# Fitting a minibinder to a NUDIX hydrolase

A protein surface that mixes greasy side chains with charged and polar ones poses a chemical problem: a binder must cover the nonpolar patches without stranding polar groups away from both water and a partner. Here that surface belongs to a NUDIX hydrolase from the Bacteroidota/Chlorobiota group, and the binder is a helical protein of 93 residues. All structures and binding outcomes here are computed predictions of the interface, untested by experiment.

Target sequence: MIESEIERIFGNKLRLRVSGICIKANKVLLIKHVNLGEGGYLWSPPGGGLHFGESVETCLKREFEEETGFKIKMKRFLFVNEFLQPPLHAIELFFEVEVVGGSLLLGKDPEMQENNQIIREIAFLDIETLQKEPAICVHSMFQELKSVDELLEKNGYFRG

Starting binder: MSESEEEREELKYAIRALALVRKYNGDDDDDDDDDEDIEELRRKADSMDIADLRRATKRRIRKKARRYERNPESYSSKAKSMMQILLWWLYWN

The predicted pose of the binder on its target:
């Protein structure tokens, strides 16, 4: 009953998320999604759902600016991750991006809302900081890294 | 069905899930304006411009998420499960 409503929202639907890997000065840009996941929050790169009729590049630029305030240039495709935990099924495409304008939007788009109760932390994290996070609080592709540059070396298909 | 019609149906499911968070919580001390806004959105869902419907749906999920964050332990297990689904929906869309 409650589970059948959940399955109606997600069941038999494949979703496609486009995400950007932005590395600057040995730090990677991540967003902390409060209350998401088993660890009580999840660090994940900026990105979002691809709309029908929208190119991947348009989606990535739109989501990046909305979430971070940065204007970006899409560089190259890196890797794909499949997230399959029924009733959820998603394909995540990861692209290398470079900031070409704008400014970090801390307290802008999510804080342009009238309520300051939701804290959406956006930060460039170095590898030492990222390694201190519990694994379940970090996107699977960002776990067990020895350097942030390893993200640029990833290629192919993953399932995490 | 067209892709816009498929998205509209998905948004209607997400809005229905929002209403279920209150039902499964069983607590009636909520923000009455928020519940009325959700029901109004349900009524308008068939006629709203799809981009406007998408934005409004995401806004209501974010608002419910802010209330949830203030006191997650006041929510029933079913309401917590529904909130997780809505937060994942927001992440993927």
């Amino acid at each position: 009953m409650i589970e059948s409503e959940i399955e109606r929202i997600f069941g038999n639907k494949l979703r496609l998320r486009v995400s950007g890997i932005c590395i600057k000065a040995n730090k990677v840009l991540l967003i902390k999604h409060v209350n998401l996941g088993e660890g009580g929050y999840l660090w994940s790169p900026p990105g979002g759902g691809l709309h029908f009729g929208e190119s991947v590049e348009t989606c990535l630029k739109r989501e990046f600016e909305e979430e971070t305030g940065f204007k970006i240039k899409m560089k190259r495709f890196l890797f794909v991750n499949e997230f399959l935990q029924p009733p959820l099924h998603a394909i995540e495409l990861f692209f290398e991006v470079e900031v070409v304008g704008g400014s970090l939007l801390l307290g802008k788009d999510p804080e342009m809302q009238e309520n300051n109760q939701i804290i959406r932390e956006i930060a460039f994290l170095d590898i030492e900081t990222l390694q201190k996070e519990p694994a379940i609080c970090v996107h699977s592709m960002f776990q067990e890294l020895k350097s942030v540059d390893e993200l640029l070396e990833k290629n192919g298909y993953f399932r995490g | 069905m067209s892709e816009s019609e498929e998205e509209r149906e998905e948004l209607k499911y997400a809005i229905r899930a929002l209403a279920l968070v209150r039902k499964y919580n069983g607590d009636d001390d909520d923000d009455d304006d928020d519940d009325e806004d959700i029901e109004e959105l349900r009524r308008k869902a068939d006629s709203m411009d799809i981009a406007d419907l998408r934005r409004a749906t995401k806004r209501r999920i974010r608002k419910k998420a802010r209330r949830y964050e203030r006191n997650p332990e006041s929510y029933s297990s079913k309401a917590k499960s529904m909130m997780q689904i809505l937060l994942w929906w927001l992440y993927w869309n």

The binder meets the target through its first, third and fourth helices and its C-terminal residue. Each mutant is made from, and compared with, the working design, meaning the best one so far.

## Y to R at position 13

With arginine at this first-helix position, predicted affinity rises. The binder's Y13 lies against target R8 and I9; its successor stays against R8 and hydrogen bonds to that residue's backbone. Pairing arginines looks unpromising, but a backbone carbonyl can accept a hydrogen bond whatever charge its side chain carries, which probably explains the gain. This mutant becomes the working design.

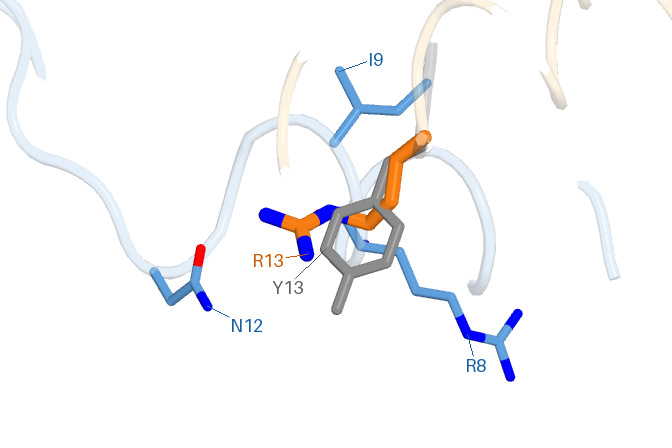
Y to R at binder position 13 near target R8, I9 and N12, with the old side chain gray, the new one orange and target residues blue. In every panel, a dashed line is a polar contact in that particular model; the text goes by what most predictions agree on, which may be fewer bonds.

## R to Y at position 54

Predicted affinity holds steady when tyrosine takes this third-helix position. The binder's R54 both touches and hydrogen bonds to target H51, whereas tyrosine only touches it. That bond may be worth little, or new polar contacts elsewhere, including a salt bridge from binder K58 to target E63, may offset its loss. The working design keeps R54.

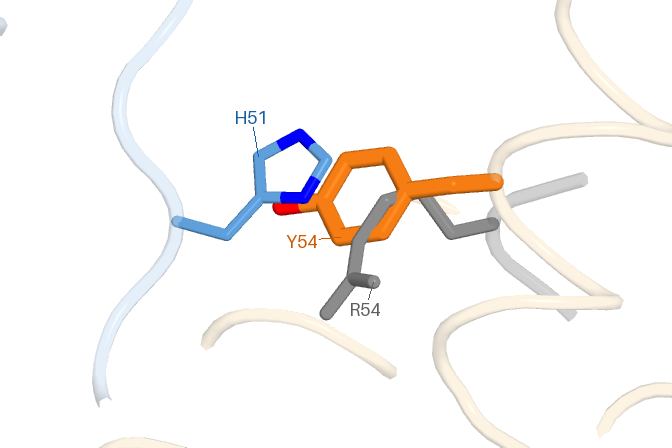
R to Y at binder position 54, beside target H51.

## D to G at position 27

Glycine in this acidic binder loop leaves predicted affinity about the same. Neither residue makes lasting contact with the target, so the lost charge and added flexibility seem to matter little. D27 stays.

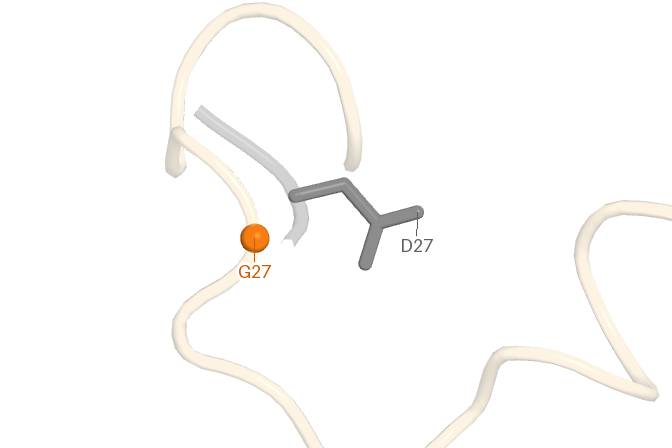
D to G at binder position 27, with no target residue close enough to draw.

## L to A at position 20

Shortening this first-helix leucine makes no appreciable difference to predicted affinity. Binder L20 rests against target E5, which alanine no longer reaches, although binder I85 now does. A greasy side chain against a charged one is plausibly a cheap contact to lose. The replacement is not kept.

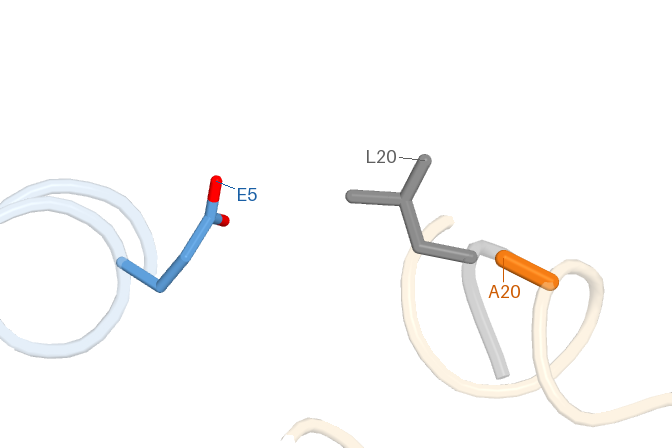
L to A at binder position 20, near target E5.

## L to G at position 87

Predicted affinity falls with glycine in the fourth helix. Binder L87 leans on target N35, while glycine only grazes target N35 and L36, and binder Q84 loses its hydrogen bond to the N35 backbone. Glycine also favors helices poorly, so the cost may come from both lost contact and a looser helix. L87 stays.

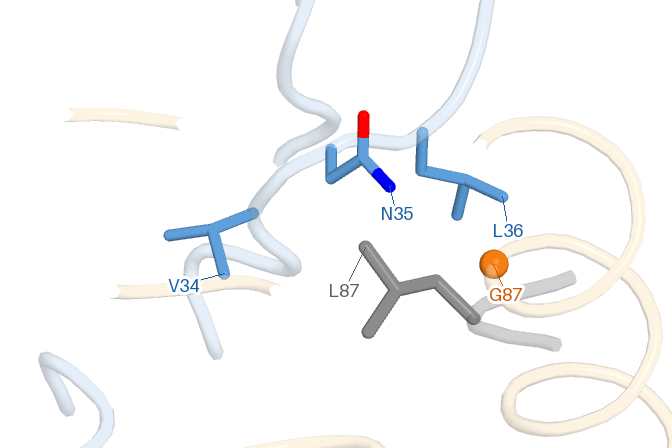
L to G at binder position 87, near target V34, N35 and L36.

## K to R at position 63, R to A at position 67 and W to Q at position 88

Together, these replacements raise predicted affinity. Binder positions 63 and 67, in the third helix, have no lasting target contact before or after. In the fourth helix, binder W88 touches target L36, G37 and L42, whereas glutamine sits against target F10, L36 and L88.

Elsewhere, binder R62 and A65 reach target I119, and binder R13 gains a hydrogen bond to the target I9 backbone, although binder Q84 loses its bonds to the target backbone. The smaller residue at 88 may let the helices settle differently, but no replacement can be credited alone. All three enter the working design.

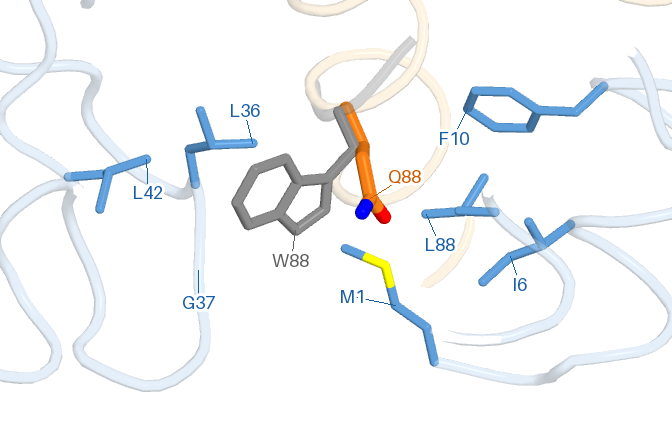
W to Q at binder position 88, with target residues including F10, L36, L42 and L88.

## R to E at position 66, M to R at position 82 and Y to D at position 91

This combination lowers predicted affinity. Some contacts look attractive: binder E66 hydrogen bonds to the backbone of target I118 and I119, where arginine simply touches I119, and binder R82 forms a salt bridge with target E5, which methionine hardly reaches.

However, binder Y91, in the fourth helix, fits among target R17, H33, L36 and S44. Aspartate forms a salt bridge with R17 but gives up H33 and S44. Losing the ring may outweigh the new polar contacts, though this mutant cannot separate the effects. None of the three is kept.

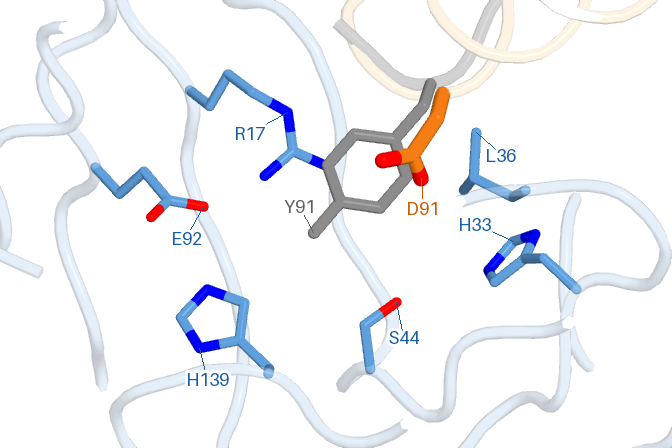
Y to D at binder position 91, with target residues including R17, H33, L36 and S44.

## Q to K at position 84

Lysine here leaves predicted affinity essentially unchanged. In the working design, this fourth-helix glutamine only brushes target N35, and lysine does likewise, so there is apparently little to gain or lose. Q84 remains.

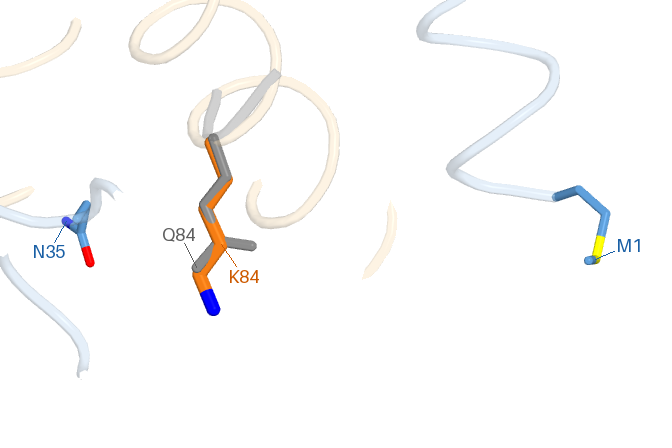
Q to K at binder position 84, near target M1 and N35.

## N to F at position 93

Predicted affinity falls when phenylalanine ends the chain. Binder N93 hydrogen bonds to target R15. Phenylalanine instead lies against target H51, and its backbone bonds to that of target G49. The exchange suggests that a polar partner for R15 is worth more than these new contacts. N93 is retained.

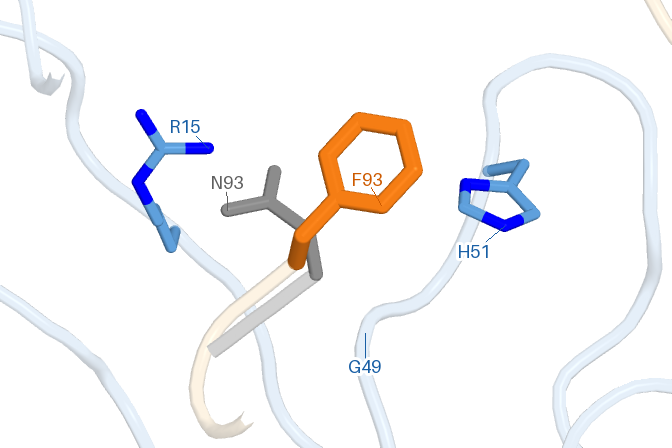
N to F at binder position 93, near target R15, G49 and H51.

## E to Q at position 10, E to R at position 69 and Q to M at position 88

With all three replacements, predicted affinity drops. Binder E10, in the first helix, forms salt bridges with target K13 and R15; neutral glutamine keeps only a hydrogen bond to R15. Binder R69 touches target V34 and I118, as glutamate does. Binder M88 retains target F10 and L36 but loses target L88, and binder R62 and A65 leave target I119. Lost charge pairing is a plausible contributor, though it is not isolated. The working design is unchanged.

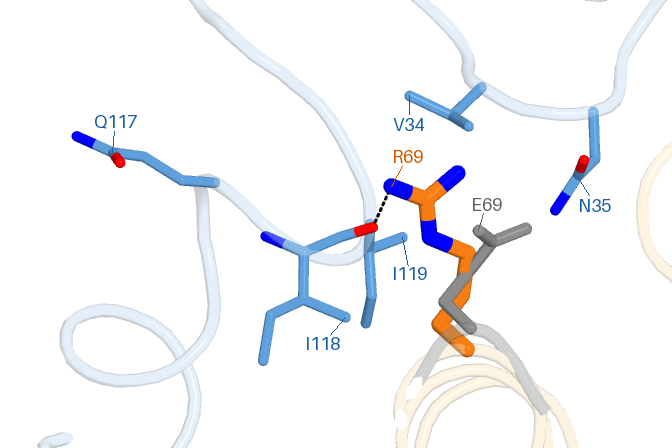
E to R at binder position 69, with target residues including V34, N35 and I118.

## E to I at position 10

Isoleucine here makes predicted affinity fall sharply. It touches target K13 but cannot reproduce the glutamate's salt bridges to target K13 and R15, and a new bridge from binder E6 to K13 does not rescue it. Together with the glutamine mutant, this suggests that the basic patch needs a negative charge at this spot. E10 stays.

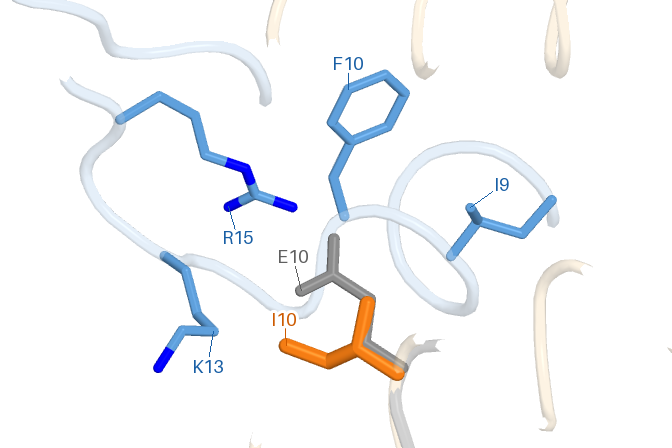
E to I at binder position 10, near target I9, F10, K13 and R15.

## D to E at position 52

Predicted affinity is about level after this third-helix replacement. The charge is preserved and neither side chain engages the target, so little change is unsurprising. The working design keeps D52.

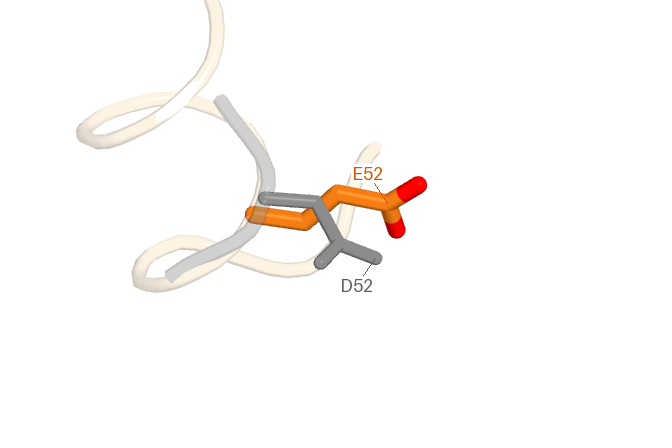
D to E at binder position 52, with no target residue near enough to show.

## K to D at position 58, R to M at position 66 and I to L at position 85

Predicted affinity declines for this trio. Aspartate removes the close approach of binder K58 to the like-charged target R62, and binder L85 adds target F10 to the contact that isoleucine makes with target I6. Against these apparent gains, binder M66 loses the arginine's contact with target I119, and binder R13 and A17 lose their hold on target I9. The losses may dominate, but the cause cannot be assigned to one replacement. All are discarded.

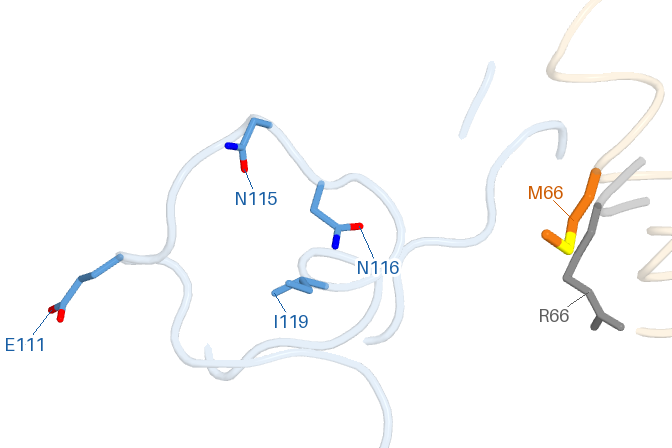
R to M at binder position 66, near target E111, N115, N116 and I119.

## Y to D at position 91

On its own, this replacement sends predicted affinity steeply down. The mutant has no reliably modelled placement on the target, so its contacts cannot be read. What it removes is clear: binder Y91 lies against target R17, H33, L36 and S44 and hydrogen bonds to R17 and S44. Tyrosine probably anchors the helix by combining a broad ring with a hydroxyl. The earlier combination containing D91 suffers less, perhaps cushioned by its other replacements. Y91 stays.

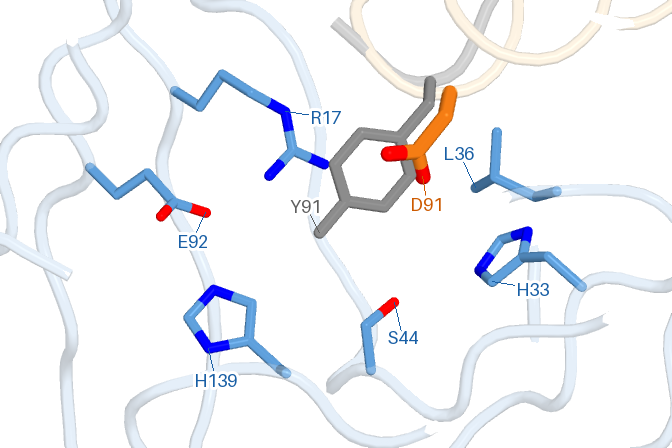
Y to D at binder position 91, with target R17, H33, L36, S44, E92 and H139.

## R to L at position 62, R to K at position 66 and E to R at position 69

These third-helix replacements lower predicted affinity. Binder L62 adds target M112 and N115 to the arginine's contact with target I119, and position 66 shifts from I119 to target I118. Binder R69 keeps target V34 and I118 while gaining a hydrogen bond to the I118 backbone and a salt bridge with target E121. The richer contacts do not explain the fall, and the mutant is set aside.

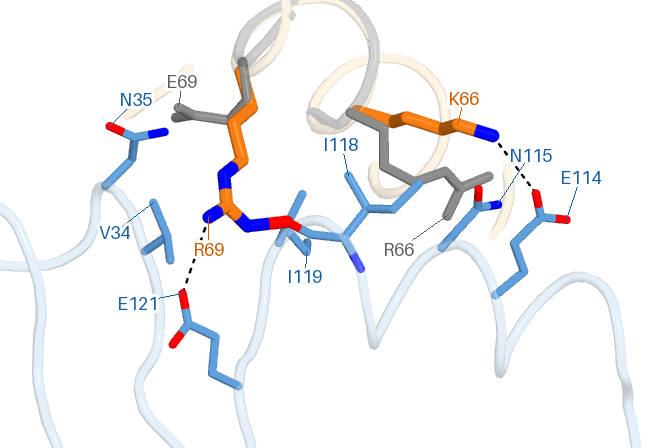
E to R at binder position 69 and R to K at 66, with target residues including V34, I118, I119 and E121.

## A to R at position 14

Predicted affinity drops heavily with arginine at this first-helix position. Binder A14 scarcely reaches target I9, and arginine makes fuller contact. Yet binder R13 loses its hydrogen bonds to the backbone of target R8 and I9, and binder A17 loses I9. The bulky side chain probably wedges the helices apart, so the apparent gap beside alanine may not be usable space. A14 is kept.

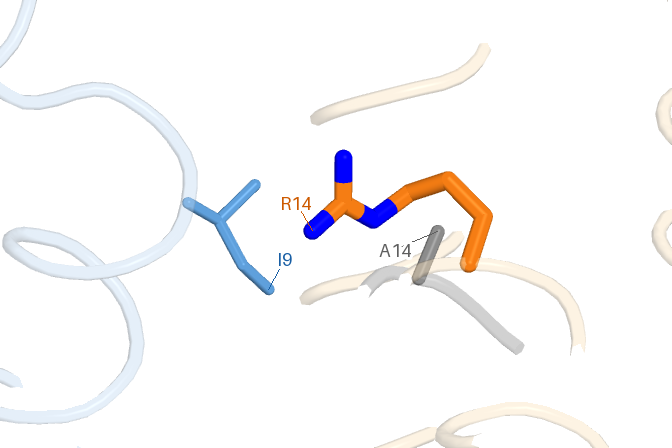
A to R at binder position 14, beside target I9.

## E to D at position 69

Shortening this third-helix acid reduces predicted affinity. Binder E69 lies against target V34 and I118; aspartate gives these up for a hydrogen bond to target N35, and binder A65 and R66 lose target I119. Since charge is unchanged, reach probably matters. Length alone may not suffice, because both mutants carrying R69 also fall, albeit with other replacements. E69 remains.

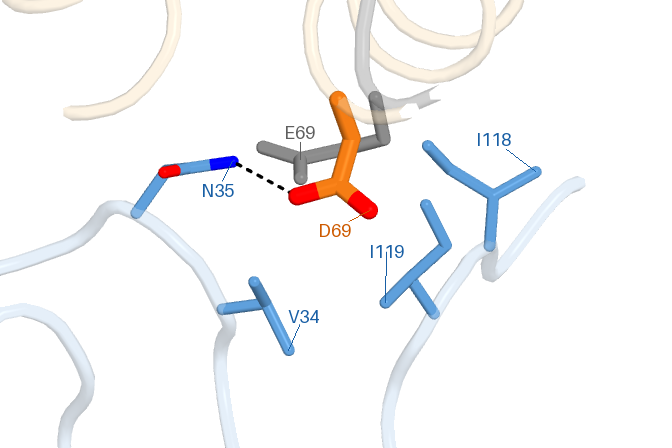
E to D at binder position 69, near target V34, N35, I118 and I119.

## I to T at position 85, Q to F at position 88 and N to Q at position 93

Predicted affinity goes down with this set. Binder T85 still meets target I6, with less nonpolar surface than isoleucine. Binder F88 keeps the glutamine's contacts and adds target F83. Binder Q93, like F93 earlier, trades the hydrogen bond to target R15 for a backbone bond with target G49. That shared loss is suggestive, but the effects cannot be separated. None is carried forward.

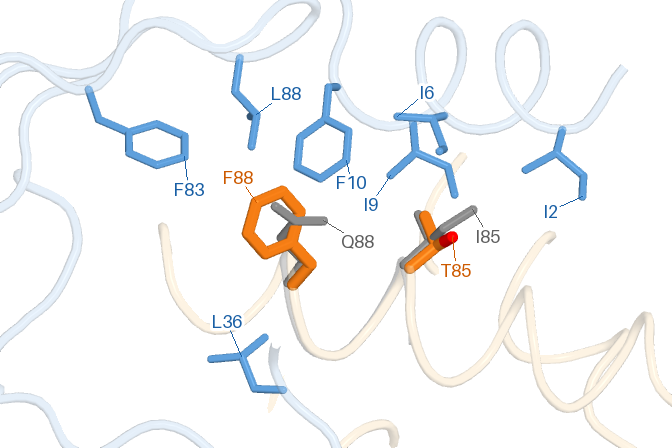
Q to F at binder position 88 and I to T at 85, with target residues including I6, F10, L36, F83 and L88.

## What this target wants from a binder

The best design carries Y to R at position 13, K to R at 63, R to A at 67 and W to Q at 88. Its interface is confidently modelled, and its predicted affinity exceeds that of the starting binder.

Final binder: MSESEEEREELKRAIRALALVRKYNGDDDDDDDDDEDIEELRRKADSMDIADLRRATKRRIRRKARAYERNPESYSSKAKSMMQILLQWLYWN

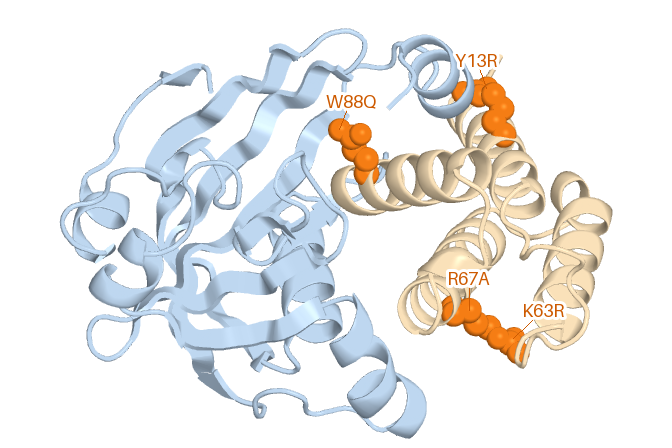
The final complex, with the target pale blue, the binder pale orange and side chains that differ from the start as orange spheres.

On the binder's first helix, the predictions favor an acid at 10 facing target K13 and R15, arginine at 13 bonding to the backbone of target R8 and I9, and a small residue at 14. On the third, they favor glutamate at 69, long enough to reach target V34 and I118.

On the fourth helix, they favor tyrosine at 91 among target R17, H33, L36 and S44, and a substantial side chain such as leucine at 87 against target N35, followed by asparagine at 93 for target R15. Glutamine at 88 is supported only in combination. Binder W89 rests on target F10, and binder W92 on target R17, F83, A90 and E92, but neither is varied, so their importance is inferred from contacts alone.

Binder positions 20, 27, 52, 54 and 84 tolerate the replacements tried. The predictions argue against removing the charge at 10, crowding 14, shortening 69, putting glycine at 87, exchanging the ring at 91 for a small acid or placing a bulky ring at 93. They also warn that a new contact can cost more than it brings when it disturbs the neighboring ones.